Mutating a minibinder against ClpC1

The surface this binder covers on ClpC1, the ATP-binding subunit of the Clp protease from Stieleria varia, is made of two helices, the loops beside them and the two ends of the chain. It mixes nonpolar side chains with polar and charged ones.

Target sequence: MDVRPFTKRAVETIRQSLDYVAAHKHDYVGIEHILLVLTAPDTDIAVAKHSDLAVSCARVRELVNKQITSGNGDGSTNVPQTPQAKQLLVNSIHIAKALGHLGVNPEHMFLAFLDLESEPMVQLISDDAMVDVNTMRRQLTSASELDKYTLPFPPGIDW

Starting binder, 80 residues: QSFWDEAALLILEAMAQGKADPEKGKFDKETVKEIFNKILEELKKENGGISEEEEEELKKEFVSYFPEEKQKEILELLNQ

Predicted complex (target, then binder):
Amino acid sequence: MDVRPFTKRAVETIRQSLDYVAAHKHDYVGIEHILLVLTAPDTDIAVAKHSDLAVSCARVRELVNKQITSGNGDGSTNVPQTPQAKQLLVNSIHIAKALGHLGVNPEHMFLAFLDLESEPMVQLISDDAMVDVNTMRRQLTSASELDKYTLPFPPGIDW
Amino acid sequence: QSFWDEAALLILEAMAQGKADPEKGKFDKETVKEIFNKILEELKKENGGISEEEEEELKKEFVSYFPEEKQKEILELLNQ
């Protein structure tokens, strides 16, 4: 099977990104909303829980928040994903497969974000002296806990 | 993008929006049909149409993504 299902943590990441969409009155889900969930402090779903990444994640959030503007949306969460957000999610599937993991986790989504090298937000973050992208990439790629927390979708999910 | 990548993304979106919520023990059958029809429409655009045989093979491949105990029910849904 070439498809890697998204795990519960990954689904929750997208669900929580809709809170940022509504808070900024946007009518789309972009990489910025996903990234704010991925780097949030004090949550079980975010990559900031990895101790070596907390400082870099805090700086990423600062940089992203400087770029986000308010929109004119009505607060609906039934909104489309941008092409860039879809590419991030496709890339995260391919990363999970390349690592031999059975499911797609928030860690794969962050790695996929870093691989969007043509995106201005990725360039801004990657060029920032306070963000240690190399450590983030190595830590997230080599974390053995990804094997323990990746479950095939959907074992035991009732459709 | 492969068919399976697109299917995974559409399912993720539906789950994130509450249209498919396995923790509540409910699944919106109309959402499943909508997802399949969107994939079918995209493939028809890319190929300038598909045959009846190709559509049936696509249904079987899509259904195989779901748990085995649900596969017959989903296939019957797509044939409506």

All structures and outcomes here come from computation, and none has been checked by experiment. Mutations always refer to the binder, and each mutant is built on the running best and compared with it.

The first mutant is D5S/K26F/F27Y, changing one residue in helix 1 and two in the following loop. The starting binder cannot be placed reliably on the target, so the old residues have no known partners. The mutant scores below the start. Its placement is also uncertain, leaving no contacts to explain the result.

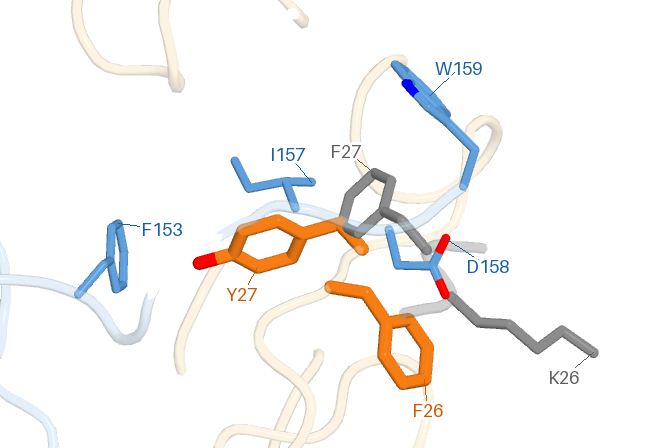
F27Y and K26F with target Phe153, Ile157, Asp158 and Trp159; in close-ups, old side chains are gray, new ones orange and target residues blue. These views use one predicted model apiece and draw its polar contacts as dashes; the discussion ignores those that don't recur across predictions.

D5P/A16G/P67A alters helix 1 twice and replaces a loop proline, again with no known contacts. It too scores below the start and finds no dependable position. Proline and glycine can weaken a helix, though that is only a possible cause.

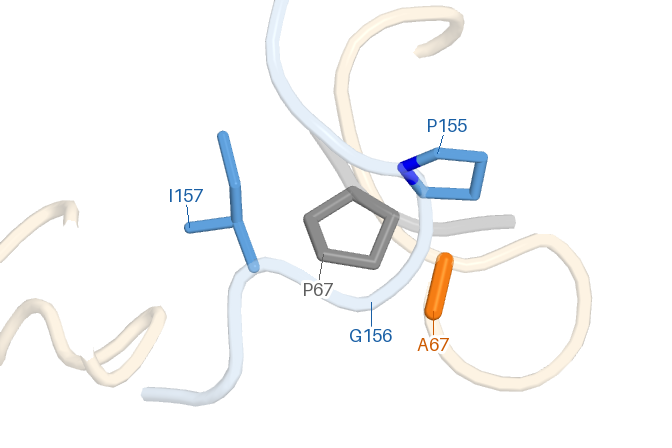
P67A with target Pro155, Gly156 and Ile157, the old binder overlaid on the new pose.

D5G/L12A/F66Q trims two helix 1 side chains and makes a loop aromatic polar, all at positions without established partners. The score falls below the starting one, and the binder's location remains unresolved.

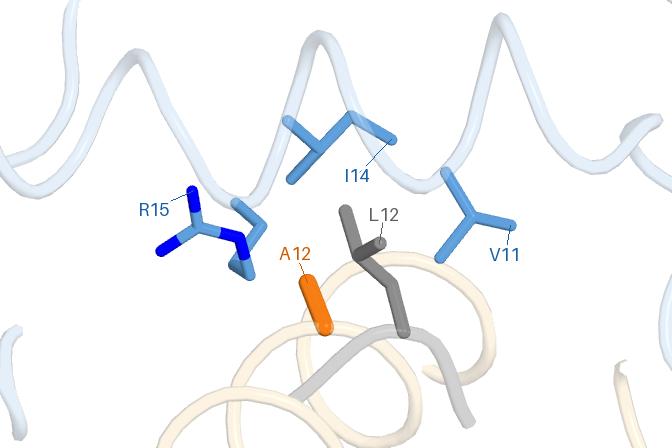
L12A with target Val11, Ile14 and Arg15, the old binder overlaid on the new pose.

A8V/A16D/P22L enlarges two helix 1 alanines, charging one, and replaces a loop proline. Their partners are likewise unknown. This mutant scores below the start, with no trustworthy interface to interpret.

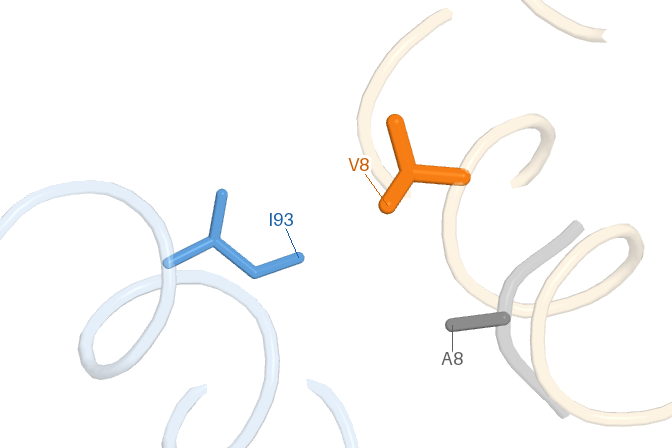
A8V with target Ile93, the old binder overlaid on the new pose.

W4P/D5E/E13Q changes three helix 1 residues of the still unplaced binder. It scores far above the start and becomes the running best. A definite pose appears, in which binder Pro4 grazes target Val3, and Glu5 rests on target Val90 and hydrogen bonds to His94. Binder Gln13 hydrogen bonds to target Gln81 and the Val79 backbone. An amide can donate a hydrogen bond where glutamate cannot, which may suit this loop, but the three mutations share the credit.

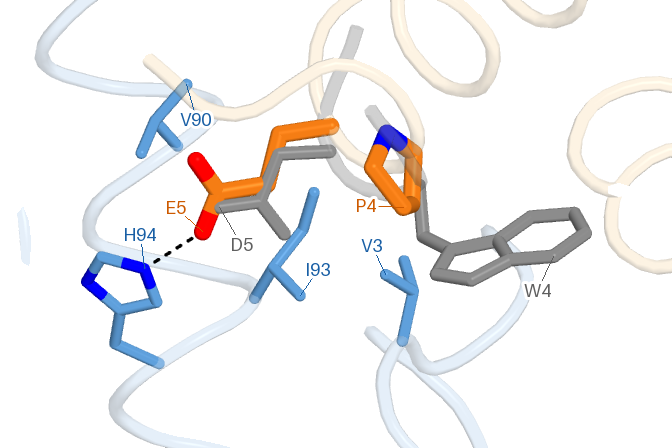
D5E and W4P with target Val3, Val90, Ile93 and His94.

E5D/L9V/M15F stays in helix 1. Besides Glu5 at target Val90 and His94, it replaces Leu9, which lies against target Phe6, Lys86, Leu89 and Val90, and Met15, which meets target Val11, Pro152 and Phe153. It scores above the running best, and all three are kept. Asp5 holds its predecessor's contacts and adds target Ile93 and a salt bridge to Lys97. Val9 loses target Lys86, while Phe15 only brushes Val11. New contacts from binder Gln1, Pro4 and Ala8 suggest that the start of the chain sits closer.

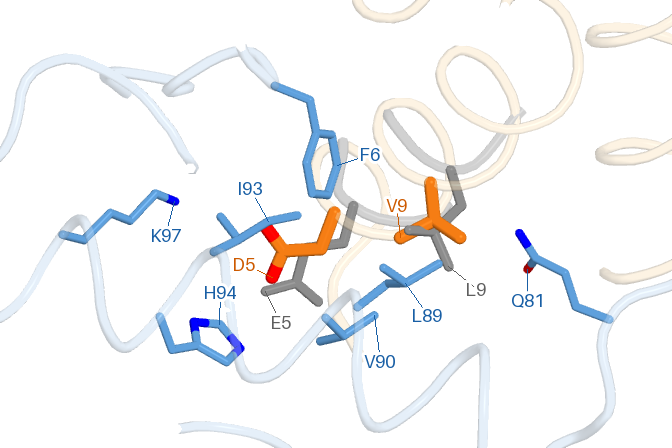
L9V and E5D with target Phe6, Gln81, Leu89, Val90, Ile93, His94 and Lys97.

E23K/I74E reverses the charge of a loop residue with no lasting target contact and replaces helix 4's Ile74, which touches target Trp159. The result is far below the running best. The pose becomes unreliable, perhaps because a carboxylate is a poor substitute for a nonpolar partner of the tryptophan ring, although the charge reversal could also matter.

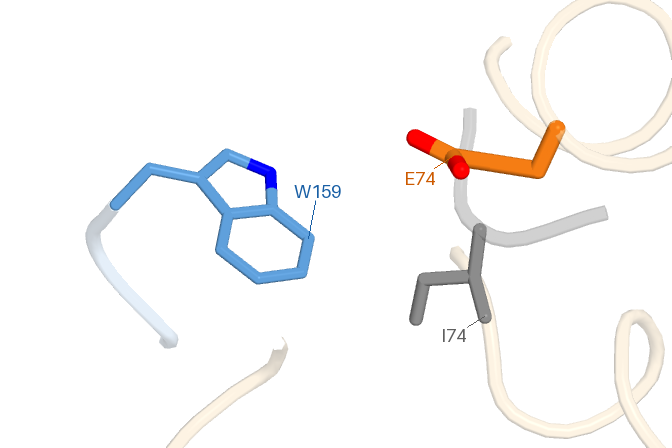
I74E with target Trp159, the mutant overlaid on the earlier design's pose.

L12V/V63A shortens Leu12, nestled among target Phe6, Val11, Ile14 and Leu89, and helix 3's Val63, which has no regular target partner. This pair scores below the running best. Val12 no longer reaches target Leu89, and binder Ala8 and Tyr65 lose their packing against target Phe6. Either mutation could have loosened the fit.

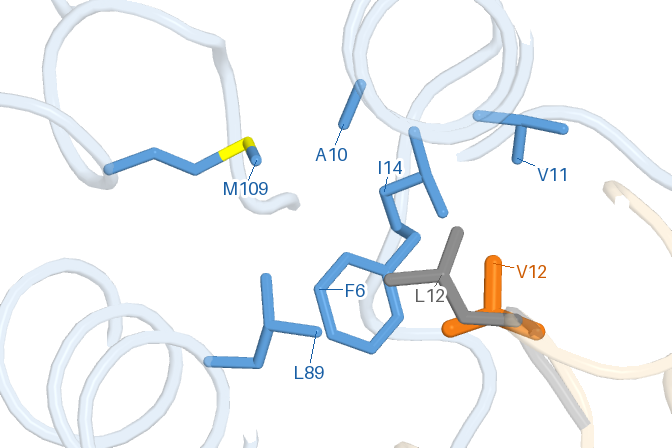
L12V with target Phe6, Ala10, Val11, Ile14, Leu89 and Met109.

In F27L/S64L, the old loop residue Phe27 makes a backbone hydrogen bond with target Asp158, and Ser64 in helix 3 skims target Pro5, Tyr149 and Leu151. The mutant scores above the running best and replaces it. Leu64 lies against target Val3, while Leu27 only lightly meets the target's tail. The added nonpolar contact may help, but binder Val9 and Gln13 lose contacts, so the gain is not fully explained.

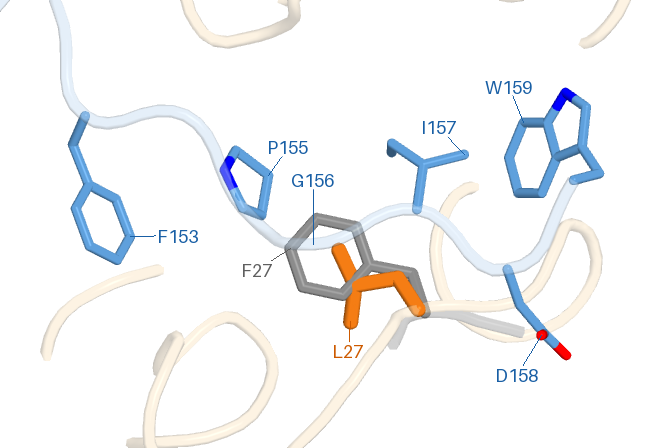
F27L with target Phe153, Pro155, Gly156, Ile157, Asp158 and Trp159.

L12I/A16L/L27M changes Leu12 in its nonpolar patch, Ala16 against target Ile14 and Arg15, and Leu27 beside the tail. Its score lands far below the running best. Ile12 trades target Ile14 and Leu89 for Phe153, Leu16 also reaches Phe153, and Met27 gains backbone hydrogen bonds to the tail. Binder Gln13, however, loses its bond to the target's Val79 backbone. Extra bulk at position 16 may be nudging helix 1 out of place.

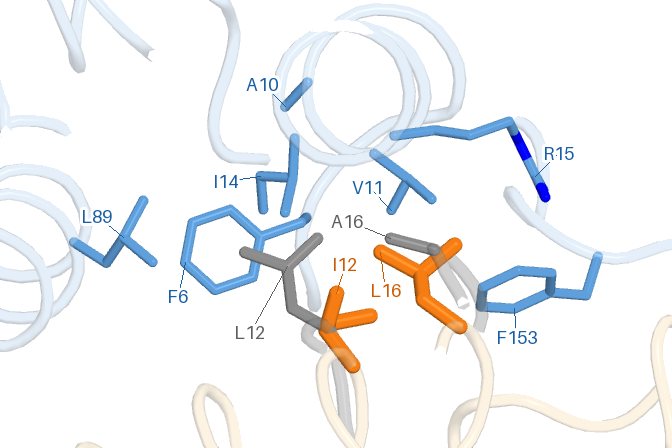
L12I and A16L with target Phe6, Ala10, Val11, Ile14, Arg15, Leu89 and Phe153.

Q1A/L12M/Y65S replaces Gln1, which touches target Val90, along with Leu12 and helix 3's Tyr65. The tyrosine covers target Pro5 and Phe6 and hydrogen bonds to the Phe6 backbone. The mutant scores far below the running best and can no longer be placed with confidence. Serine has neither the ring nor the reach of tyrosine, making it a plausible but unproven cause.

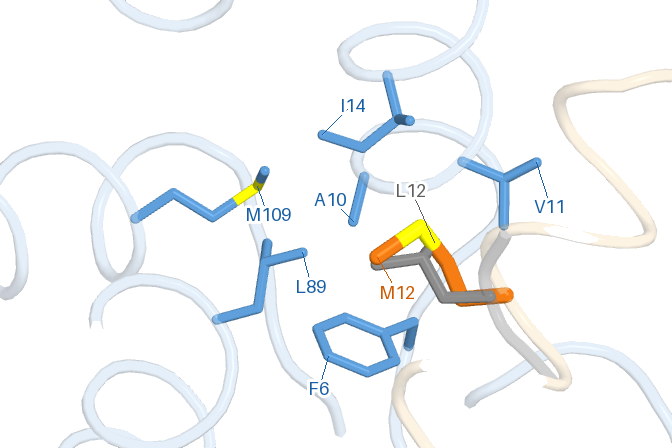
L12M with target Phe6, Ala10, Val11, Ile14, Leu89 and Met109.

A8E/P22E/L64E puts glutamates at Ala8, which brushes target Phe6 and Ile93, at Pro22, which has no steady partner, and at Leu64, beside target Val3. It comes in far below the running best. The pose shifts, with Glu8 meeting target Pro5, Glu22 meeting Trp159, and Glu64 bonding to Arg4 and the Gly156 backbone. Binder Tyr65 loses target Pro5 and its backbone bond to Phe6. A new salt bridge apparently cannot offset putting charge on this largely nonpolar surface.

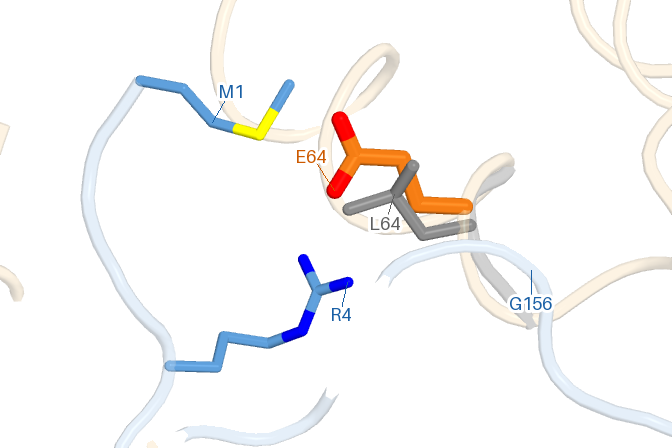
L64E with target Met1, Arg4 and Gly156, the old binder overlaid on the new pose.

D5E/L12V/E30K revisits Asp5, now at target Val90 and His94, and Leu12, still at target Phe6, Val11, Ile14 and Leu89. It also reverses the charge of Glu30, a helix 2 residue without steady target contact. The combination scores above the running best and is carried forward. Glu5 adds packing against target His94, Val12 keeps only Phe6 and Val11, and Lys30 gains no partner. Binder Val9 and Gln13 gain hydrogen bonds to target Gln81, and Leu27 settles against Trp159. Helix 1 may be better seated, but L12V also appeared in a lower-scoring mutant, so its value seems to depend on its companions.

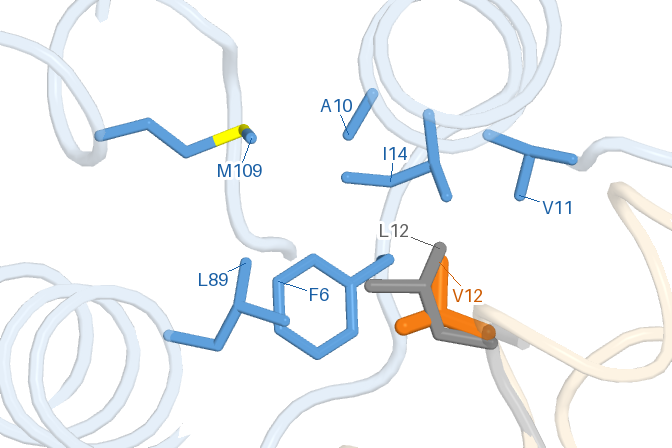
L12V with target Phe6, Ala10, Val11, Ile14, Leu89 and Met109.

Q13R/K70Y replaces Gln13, bonded to target Val79 and Gln81, and helix 4's Lys70, which forms a salt bridge with target Asp158. The score drops far below the running best. Arg13 keeps the Val79 bond but not the one to Gln81, and Tyr70 lies on target Trp159 without the salt bridge. Binder Val9 and Gln17 also lose hydrogen bonds, so weakened polar pairing at both sites is a likely reason.

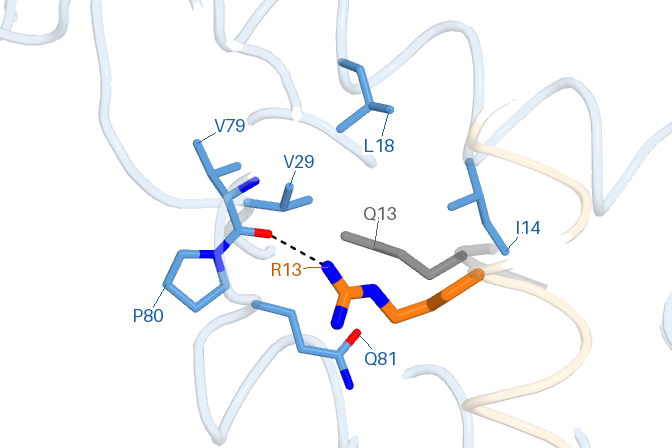
Q13R with target Ile14, Leu18, Val29, Val79, Pro80 and Gln81.

V9T/Q13D/D28N changes Val9, which meets target Gln81, Lys86 and Leu89, together with Gln13 and the loop residue Asp28, at the edge of target Trp159. This mutant scores far below the running best. Thr9 preserves the valine's contacts and Asn28 stays peripheral, but Asp13 loses both hydrogen bonds. Being shorter and unable to donate to a backbone carbonyl, it is the likeliest cause.

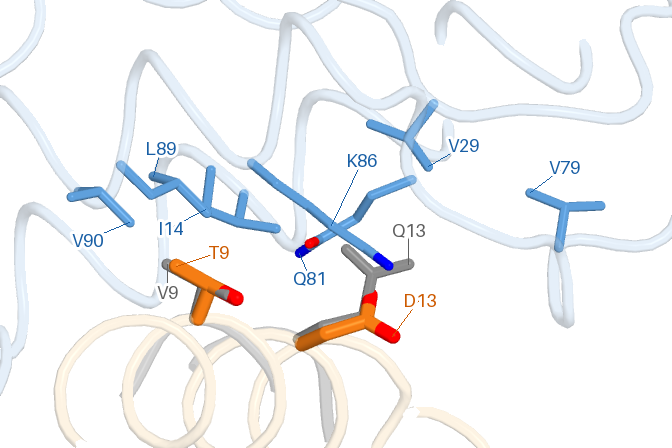
V9T and Q13D with target Ile14, Val29, Val79, Gln81, Lys86, Leu89 and Val90.

Q13D/A16V/D28P alters Gln13 and Asp28 from the same starting contacts, plus Ala16 against target Ile14 and Arg15. It finishes far below the running best. Val16 extends to target Leu18 and Pro28 has no steady contact, while Asp13 again makes neither hydrogen bond. The repeat strengthens the case against aspartate here, although both mutants also change position 28 and lose binder Leu27's packing on target Trp159.

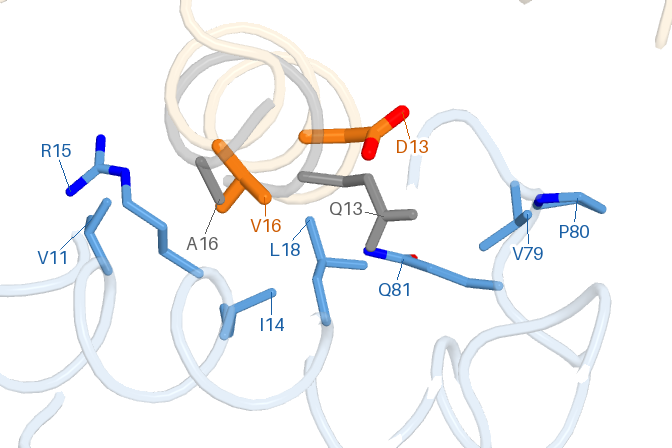
A16V and Q13D with target Val11, Ile14, Arg15, Leu18, Val79, Pro80 and Gln81.

The best design overall is the one reached with D5E/L12V/E30K. It carries W4P/D5E/L9V/L12V/E13Q/M15F/F27L/E30K/S64L relative to the start, scores far above it and has a confidently predicted interface.

Final binder: QSFPEEAAVLIVQAFAQGKADPEKGKLDKKTVKEIFNKILEELKKENGGISEEEEEELKKEFVLYFPEEKQKEILELLNQ

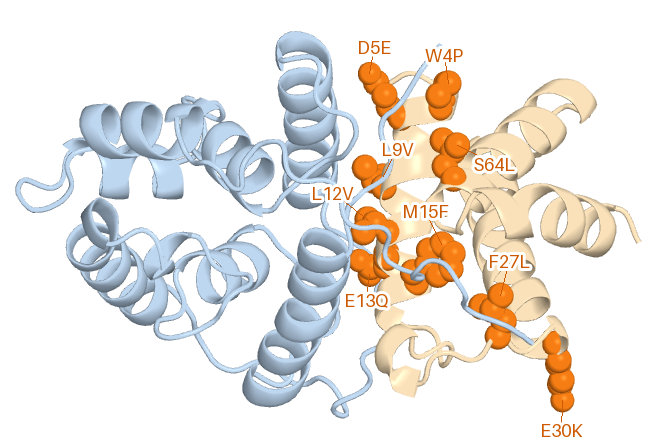
The whole final complex, with the target pale blue, the binder pale orange and side chains that differ from the start as orange spheres.

The predictions favor a binder whose helix 1 carries much of the interface, though no mutation was tested alone. They point to an acid at position 5 for target His94, modest nonpolar side chains at 9 and 12 for target Leu89, Phe6 and Val11, and a small alanine at 16 against target Ile14 and Arg15. At 13 they prefer glutamine, whose neutral amide suits target Val79 and Gln81.

Elsewhere, the predictions favor binder Leu64 and Tyr65 over target Pro5 and Phe6. The target's tail is best matched by nonpolar residues at binder positions 27 and 74 for Trp159, and lysine at 70 for Asp158. The changes to avoid, judging by the combinations they appeared in, are charge at 13, extra bulk at 16, glutamate at 8, 64 or 74, and loss of Tyr65 or Lys70.